Designing a nanobody against LpqN

How can a binder grip a surface that mixes acidic side chains with hydrophobic ones? Nonpolar groups favor burial, whereas carboxylates resist losing their water unless they find a polar partner. This site on the Cellulomonas lipoprotein LpqN, built mostly of loops and strands, has both. All structures and binding changes here come from a computational model, not from measurement.

Target: MRTTAAVVCLGAALALAGCSRGEEPAGDDESGRTEIAPEGDALEIEALDDLGGGETYSDEVLSIAVPEGMTASATPAGGGTSIQLRAAGAPRAAVIVTVTPQEPANPDAVDAASAAAAAQLGASGVVDDLERVPATWSAVPYAVAATYTIALEGAEPLDGLLVTTHNEAETYLVAVSTEAPQGELLSSPGYDALRTLTLKD

Starting nanobody: QVQLVEYGGGSVQAGGYLRLSCVASGSTVLINTMGWYRQAPGKERELVASITSSGSTDYADSVKGRFTISRDNAKNTVYLQMNSLKPEDTAVYYCAAERLIYKGTIYWGQGTQVTVSS

Modelled complex:
């Protein structure tokens, strides 16, 4: 339960604040200690149009390609929507996209949401090596990435990427995450799917 | 910080073989390129071989056909199989890694000695 709840809790943290204890630290001790790195250190995310065939999940807010062997599902979450891409029989989603209405959904809101998610990840007890960097990604107007390792007792470690962004019209925030076995993130189907994300106005 | 530790150095006769390994630990998320450099006494450090997380490889001309680089992403480990060793391969071999974030920073191991006797 705790291990499963922690993974689900991390997914809910990508929905921008489901698992935080809501504790207000004195001074500047919150997620601000995981400062966004300078622009020169940015993660370059190379956008993809598609995965060379296959299905696409699409709704009024976004589209994302679904890797072969996976299915997409959407559920309400925290006043918005959570979309999960999951391989048949997999215990965890390969990709989670969380959409949260926000007015305005501007770069400051993205930074705050990214900082809050990083704080929740850091407080989870199962996340190591948390870092935040700017992300350059032509599919979106502005993005911040967080990278981390999930270390669960009795399980193989996972590498994780959380990208927080907004649509052009600044009417909703999007958090998209993918997790893969350690060392396999950049070659994973989840990362390729993330690169196909397109936001709508 | 990424820490790199090399294994497998030693002495061998010309025509022999060695296999080096290098394990990365610490802040290893988004390591893309890993590789091997070498430095002989009085010479500049030179690239021997590199490999990306997707498996794309590059080799120095002097080692093509004799050395093979490979990688186990799950273990954050890179290997260098060195066959048909020559005395001119004698050097300290250094593991190197670069991440997709903090580009321009190259992380180095402490090095392992390879000595090839004629």
């Amino acid at each position: 339960m705790r291990t499963t709840a922690a993974v689900v809790c991390l997914g809910a943290a990508l929905a921008l604040a489901g698992c935080s204890r809501g504790e207000e630290p004195a001074g500047d001790d919150e997620s601000g200690r995981t400062e966004i790195a300078p622009e020169g250190d940015a993660l370059e995310i190379e956008a993809l149009d598609d995965l060379g065939g296959g299905e696409t999940y699409s709704d009024e807010v976004l589209s994302i390609a679904v890797p072969e062997g996976m299915t997409a599902s959407a559920t309400p979450a925290g006043g918005g929507t959570s979309i999960q891409l999951r391989a048949a029989g997999a215990p965890r989603a390969a990709v989670i996209v969380t959409v949260t209405p926000q007015e305005p959904a501007n770069p400051d809101a993205v930074d705050a949401a990214s900082a809050a998610a990083a704080a929740q990840l850091g407080a989870s007890g199962v996340v190591d090596d948390l870092e935040r960097v700017p992300a350059t990604w032509s599919a979106v107007p502005y993005a911040v990435a967080a990278t981390y390792t999930i270390a669960l007792e009795g399980a193989e470690p996972l590498d994780g990427l959380l990208v927080t962004t907004h649509n052009e019209a600044e009417t909703y925030l999007v958090a998209v995450s993918t997790e893969a076995p350690q060392g396999e993130l950049l070659s994973s189907p989840g990362y390729d799917a993330l690169r196909t994300l397109t936001l709508k106005d | 910080q990424v820490q790199l530790v090399e294994y497998g150095g030693g002495s061998v006769q010309a025509g022999g073989y060695l296999r080096l390994s290098c394990v990365a630990s610490g802040s290893t998320v988004l390591i893309n390129t890993m590789g091997w450099y070498r430095q002989a006494p009085g010479k500049e450090r030179e690239l021997v071989a590199s490999i990306t997380s997707s498996g794309s490889t590059d080799y120095a001309d002097s080692v093509k056909g004799r050395f093979t680089i490979s990688r186990d992403n799950a273990k954050n480990t890179v290997y260098l199989q060195m066959n048909s060793l020559k005395p001119e391969d004698t050097a300290v071999y250094y593991c190197a890694a670069e991440r997709l974030i903090y580009k321009g920073t190259i992380y180095w191991g402490q090095g392992t000695q390879v000595t090839v006797s004629s």

Numbering is sequential along each chain and follows no antibody scheme. Initially, the binder's Val29, Leu30 and Asn32 in CDR1, with Leu100 and Ile101 in CDR3, cover a target patch that includes Leu43, Val133, Thr147 and Leu186. Binder Arg99 and Lys103 form salt bridges with target Glu131 and Glu44, respectively. Each design is made from, and compared with, the best so far, called the parent.

Q: Does Ile101Leu in CDR3 make the binder stick better in the model?

A: No, predicted binding stays roughly where it was, so the parent stays. Moving the side chain's branch point trades target Leu43 and Val133 for Asp41. Other contacts shift too, and gains such as a backbone hydrogen bond between binder Tyr102 and target Ala42 may offset the losses.

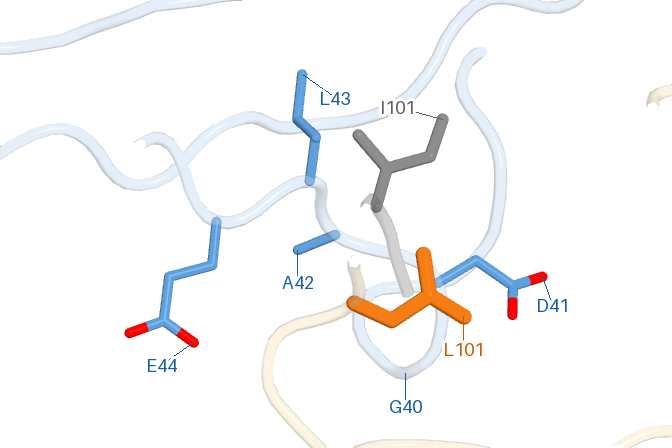
Ile101Leu is shown near target Asp41, Ala42 and Leu43, with the old side chain gray, the new one orange and target residues blue. Dashes in these pictures mark polar contacts in a single prediction; the discussion ignores those that don't recur across predictions.

Q: Up, down or flat: predicted binding after Leu100Met and Ile101Met in CDR3?

A: Up, and this design becomes the parent. Met100 keeps target Leu43 and Leu186 and adds Tyr191, while Met101 keeps Leu43 and Val133 and adds Asp41 and Ala42. Flexible, unbranched methionine plausibly reaches farther across the patch, though this design cannot divide the credit between the edits.

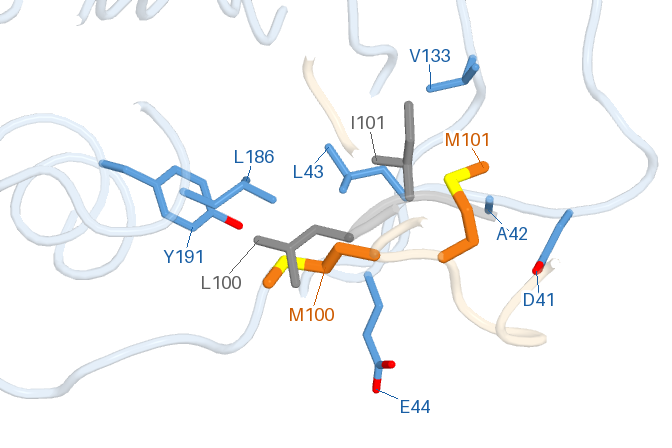
Leu100Met and Ile101Met appear with target Asp41, Leu43, Val133, Leu186 and Tyr191.

Q: Would one expect Lys103Asp in CDR3 to weaken binding?

A: Yes, much weaker binding is predicted, and the edit is dropped. The parent's lysine rests against target Asp41, sharing a backbone hydrogen bond, while the variant cannot be placed reliably. Repulsion between carboxylates may contribute, at least in this parent.

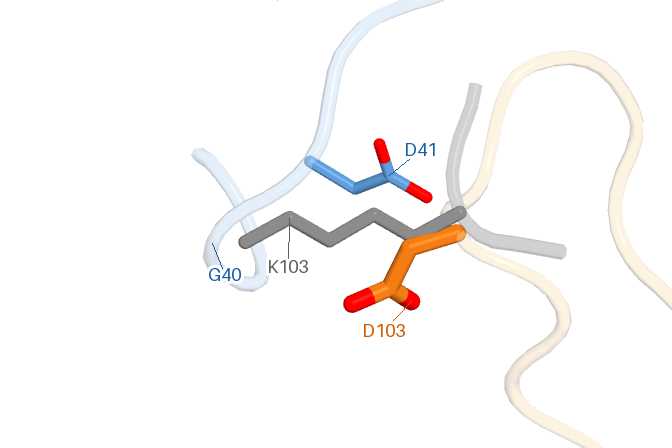
Lys103Asp is drawn beside target Gly40 and Asp41.

Q: Does Ile31Asn in CDR1 cost any predicted binding?

A: Yes, the predicted loss is large, so isoleucine stays. It only grazes target Leu186, and the variant's placement is uncertain, so contacts explain little. Its hydrophobic bulk may support the loop in a way polar asparagine cannot.

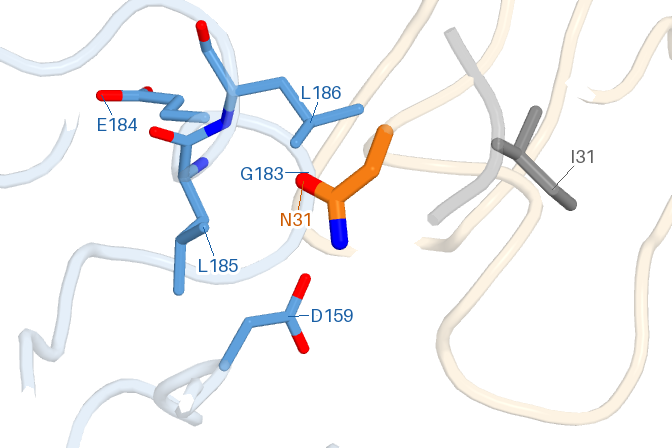
Ile31Asn appears with target Asp159, Leu185 and Leu186.

Q: Do Ser27Arg in CDR1 and Lys103Arg in CDR3 improve modelled binding?

A: No, modelled binding is about the same, and neither is kept. Arg27 retains target Glu131, reaches Asp129 and hydrogen-bonds to the Leu130 backbone. Arg103 meets target Gly40 instead of Asp41, and binder residues 102 and 103 lose their backbone hydrogen bonds with Asp41. The gains and losses may cancel.

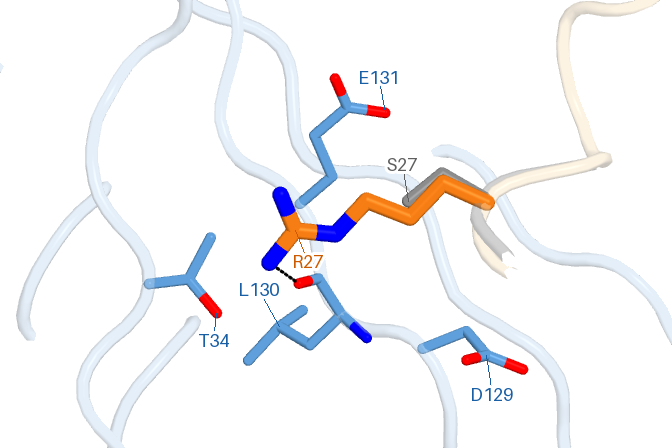
Ser27Arg is shown with target Asp129, Leu130 and Glu131.

Q: Is predicted binding up, down or flat after Thr105Phe in CDR3?

A: Down, so the parent stands. Threonine lightly brushes target Glu39 and Asp41, and the variant has no dependable modelled position. A large aromatic ring may suit this acidic edge less well than a small polar group.

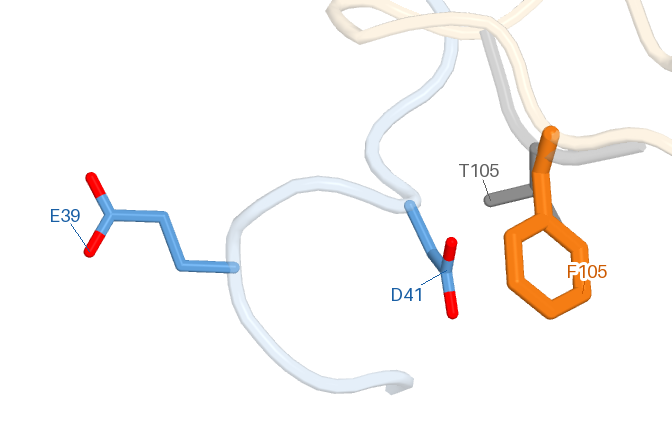
Thr105Phe is drawn near target Glu39 and Asp41.

Q: Is the CDR1 variant Asn32Tyr expected to bind less well than the parent?

A: Yes, far weaker binding is predicted, and asparagine stays. It makes only glancing contact with target Leu186. Tyrosine might crowd the interface or neighboring loops, but the model offers no trustworthy arrangement to check.

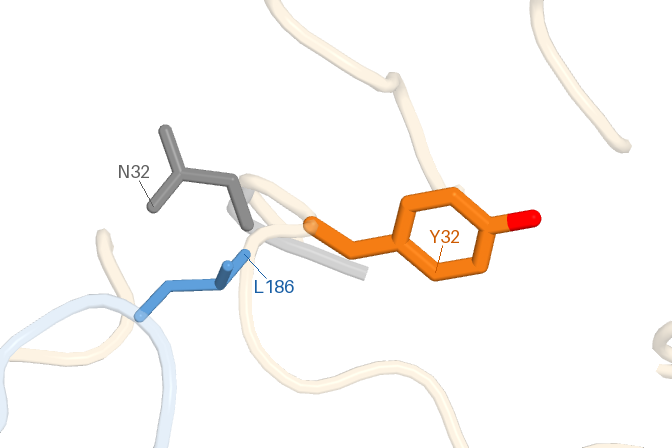
Asn32Tyr appears beside target Leu186.

Q: Does Glu98Lys in CDR3 cost anything in computed binding?

A: No, computed binding improves, making this the new parent. Neither side chain touches the target consistently, so contacts do not explain the gain. Swapping negative charge for positive may improve longer-range attraction to the acidic surface.

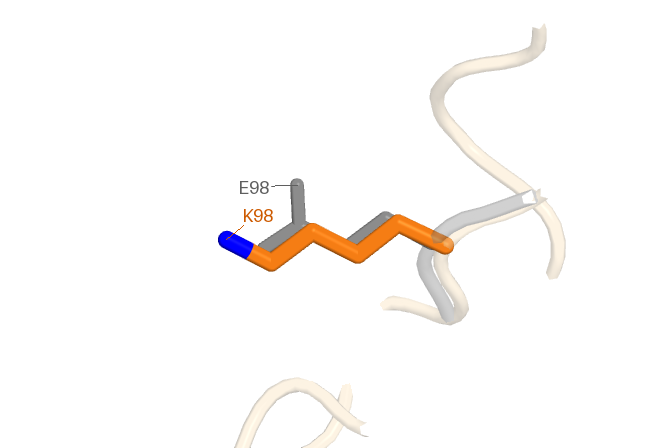
Glu98Lys is shown with no target residue near enough to draw.

Q: Are Gly26Ser in CDR1 and Ser54Ile in CDR2 predicted to tighten binding?

A: No, predicted binding is far worse, and both are discarded. In the parent, Gly26 skims target Asp129 and Ser54 skims target Ser187; the variant's placement is unresolved. Either losing glycine's backbone freedom or adding nonpolar bulk at a polar rim could be responsible.

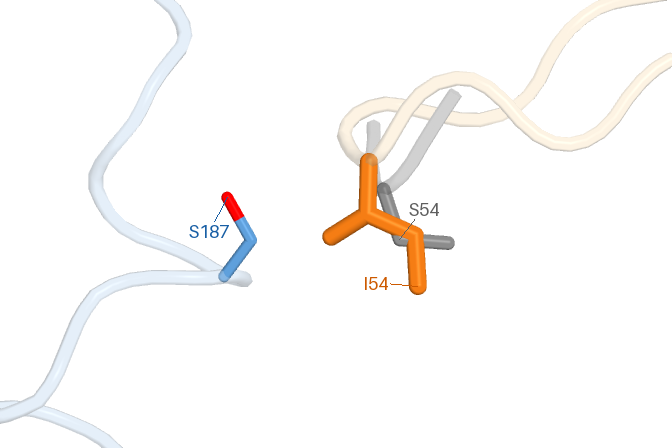
Ser54Ile is drawn with target Ser187.

Q: Up, down or flat: modelled binding after Ser54Asn in CDR2?

A: Flat, leaving the parent unchanged. Asparagine, like serine, scarcely reaches target Ser187, so this peripheral position seems to accept either small polar residue.

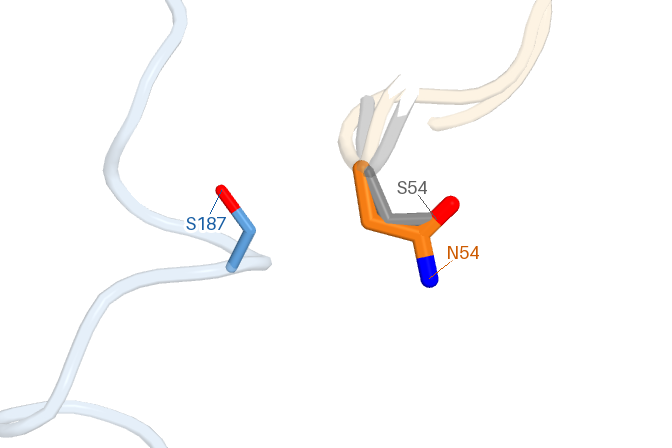
Ser54Asn is drawn with target Ser187.

Q: Should one expect Met101Ile in CDR3 to bind less well than the parent?

A: Yes, weaker binding is expected, so methionine stays. It contacts target Asp41, Ala42, Leu43 and Val133, whereas isoleucine merely brushes Glu44. Despite some new contacts elsewhere, binder Tyr102 also loses its backbone hydrogen bonds with target Asp41 and Ala42. This reversal isolates Met101 and, since leucine brings no predicted gain earlier, suggests that reach and shape matter beyond hydrophobicity.

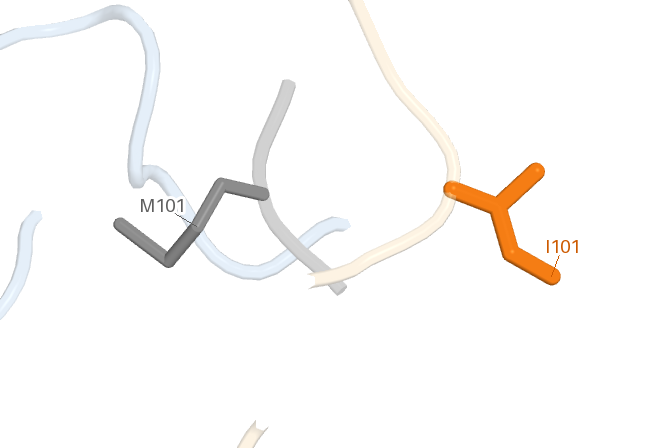
Met101Ile is shown with no target residue near enough to draw.

Q: Does Tyr102Arg in CDR3 carry a predicted cost in binding?

A: No, it brings a predicted gain and joins the parent. Both residues make the same backbone hydrogen bonds with target Asp41 and Ala42, so no new contact accounts for it. Arginine's positive charge may complement this acidic loop.

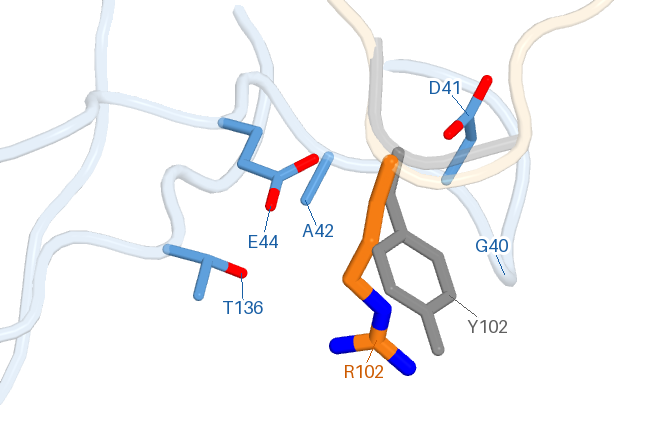
Tyr102Arg appears with target Asp41, Ala42 and Glu44.

Q: Do Ser27Leu in CDR1 and Lys103Arg in CDR3 make the modelled binder stick better?

A: No, modelled binding falls sharply, and neither is kept. In the parent, Ser27 hydrogen-bonds to target Glu131, and Lys103 lies against target Gly40 and Asp41. The variant cannot be positioned with confidence. Leucine's side chain cannot hydrogen-bond, making it a suspect, but Lys103Arg is not tested alone and may share the blame.

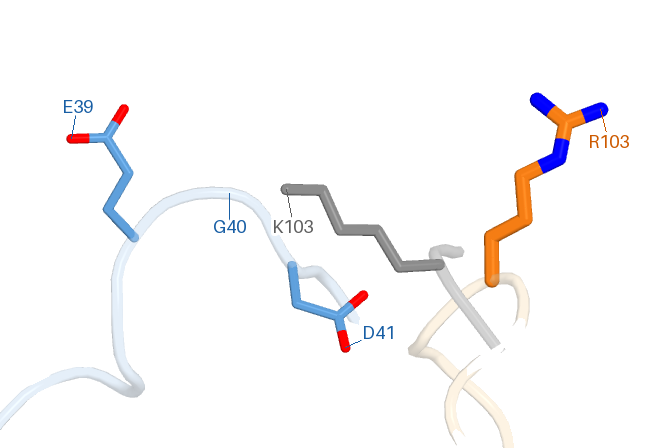
Lys103Arg is shown near target Glu39, Gly40 and Asp41.

Q: Does predicted binding go up, go down or stay flat with Lys103Asp in the current parent?

A: It stays flat, and lysine is retained. Aspartate still touches target Gly40, but loses the backbone hydrogen bond with Asp41 and sits near its like charge. The same edit's large predicted penalty earlier shows that context matters: binder Lys98 and Arg102, added since, may cushion the charge reversal.

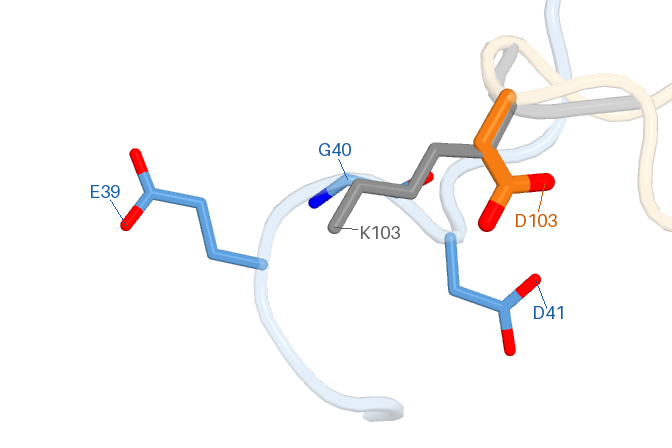
Lys103Asp is shown near target Glu39, Gly40 and Asp41.

Q: Is weaker binding expected from Met100Leu with Lys103Gly in CDR3?

A: Yes, weaker binding is predicted, so the parent stands. Leu100 keeps target Leu43 and Leu186 but loses Tyr191 and a backbone hydrogen bond with Glu44. Gly103 gives up lysine's contacts with target Gly40 and Asp41. Either edit could account for the decline.

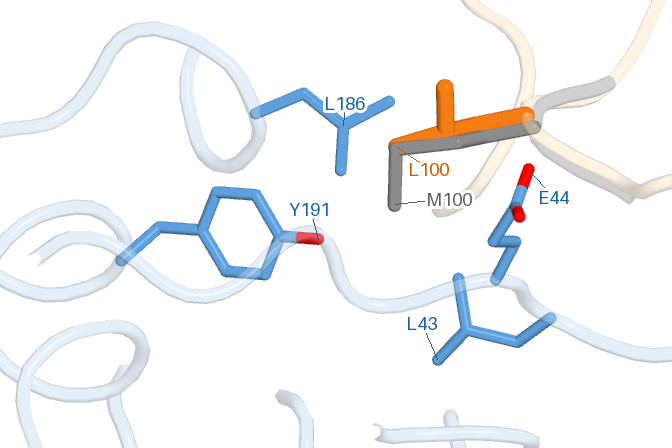
Met100Leu appears with target Leu43, Glu44, Leu186 and Tyr191.

The best design overall carries Glu98Lys, Leu100Met, Ile101Met and Tyr102Arg. It is predicted to bind far better than the start, with moderate confidence in its modelled interface.

Final nanobody: QVQLVEYGGGSVQAGGYLRLSCVASGSTVLINTMGWYRQAPGKERELVASITSSGSTDYADSVKGRFTISRDNAKNTVYLQMNSLKPEDTAVYYCAAKRMMRKGTIYWGQGTQVTVSS

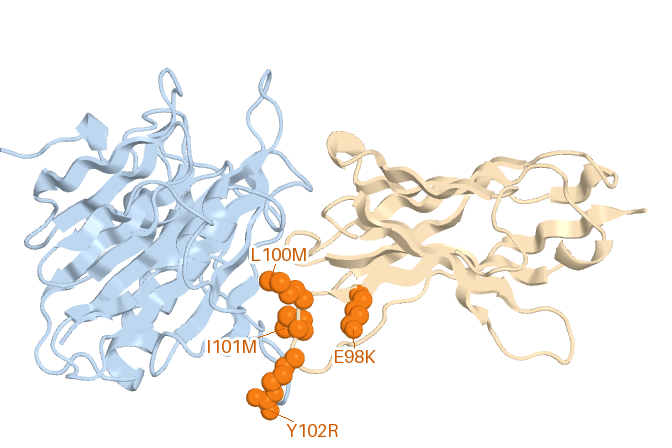
The final complex shows the target in pale blue and the binder in pale orange, with side chains changed from the start as orange spheres.

The predictions favor a hydrophobic center with long, flexible side chains at binder positions 100 and 101, where methionines cover target Leu43, Val133, Leu186 and Tyr191. Binder Val29 and Leu30 extend the packing to target Thr147, while framework Asn73, Ala74 and Asn76 meet the target loop from Gln182 to Glu184.

Around that center, they favor hydrogen bonds and positive charge. Binder Ser27 and Arg99 engage target Glu131, backbone hydrogen bonds tie CDR3 to target Asp41, Ala42 and Glu44, and basic residues suit binder positions 98 and 102, although extra arginine does not help everywhere. They argue against aromatic bulk at binder positions 32 and 105, a polar replacement for Ile31, and an acid at 103 when CDR3 has little positive charge to spare.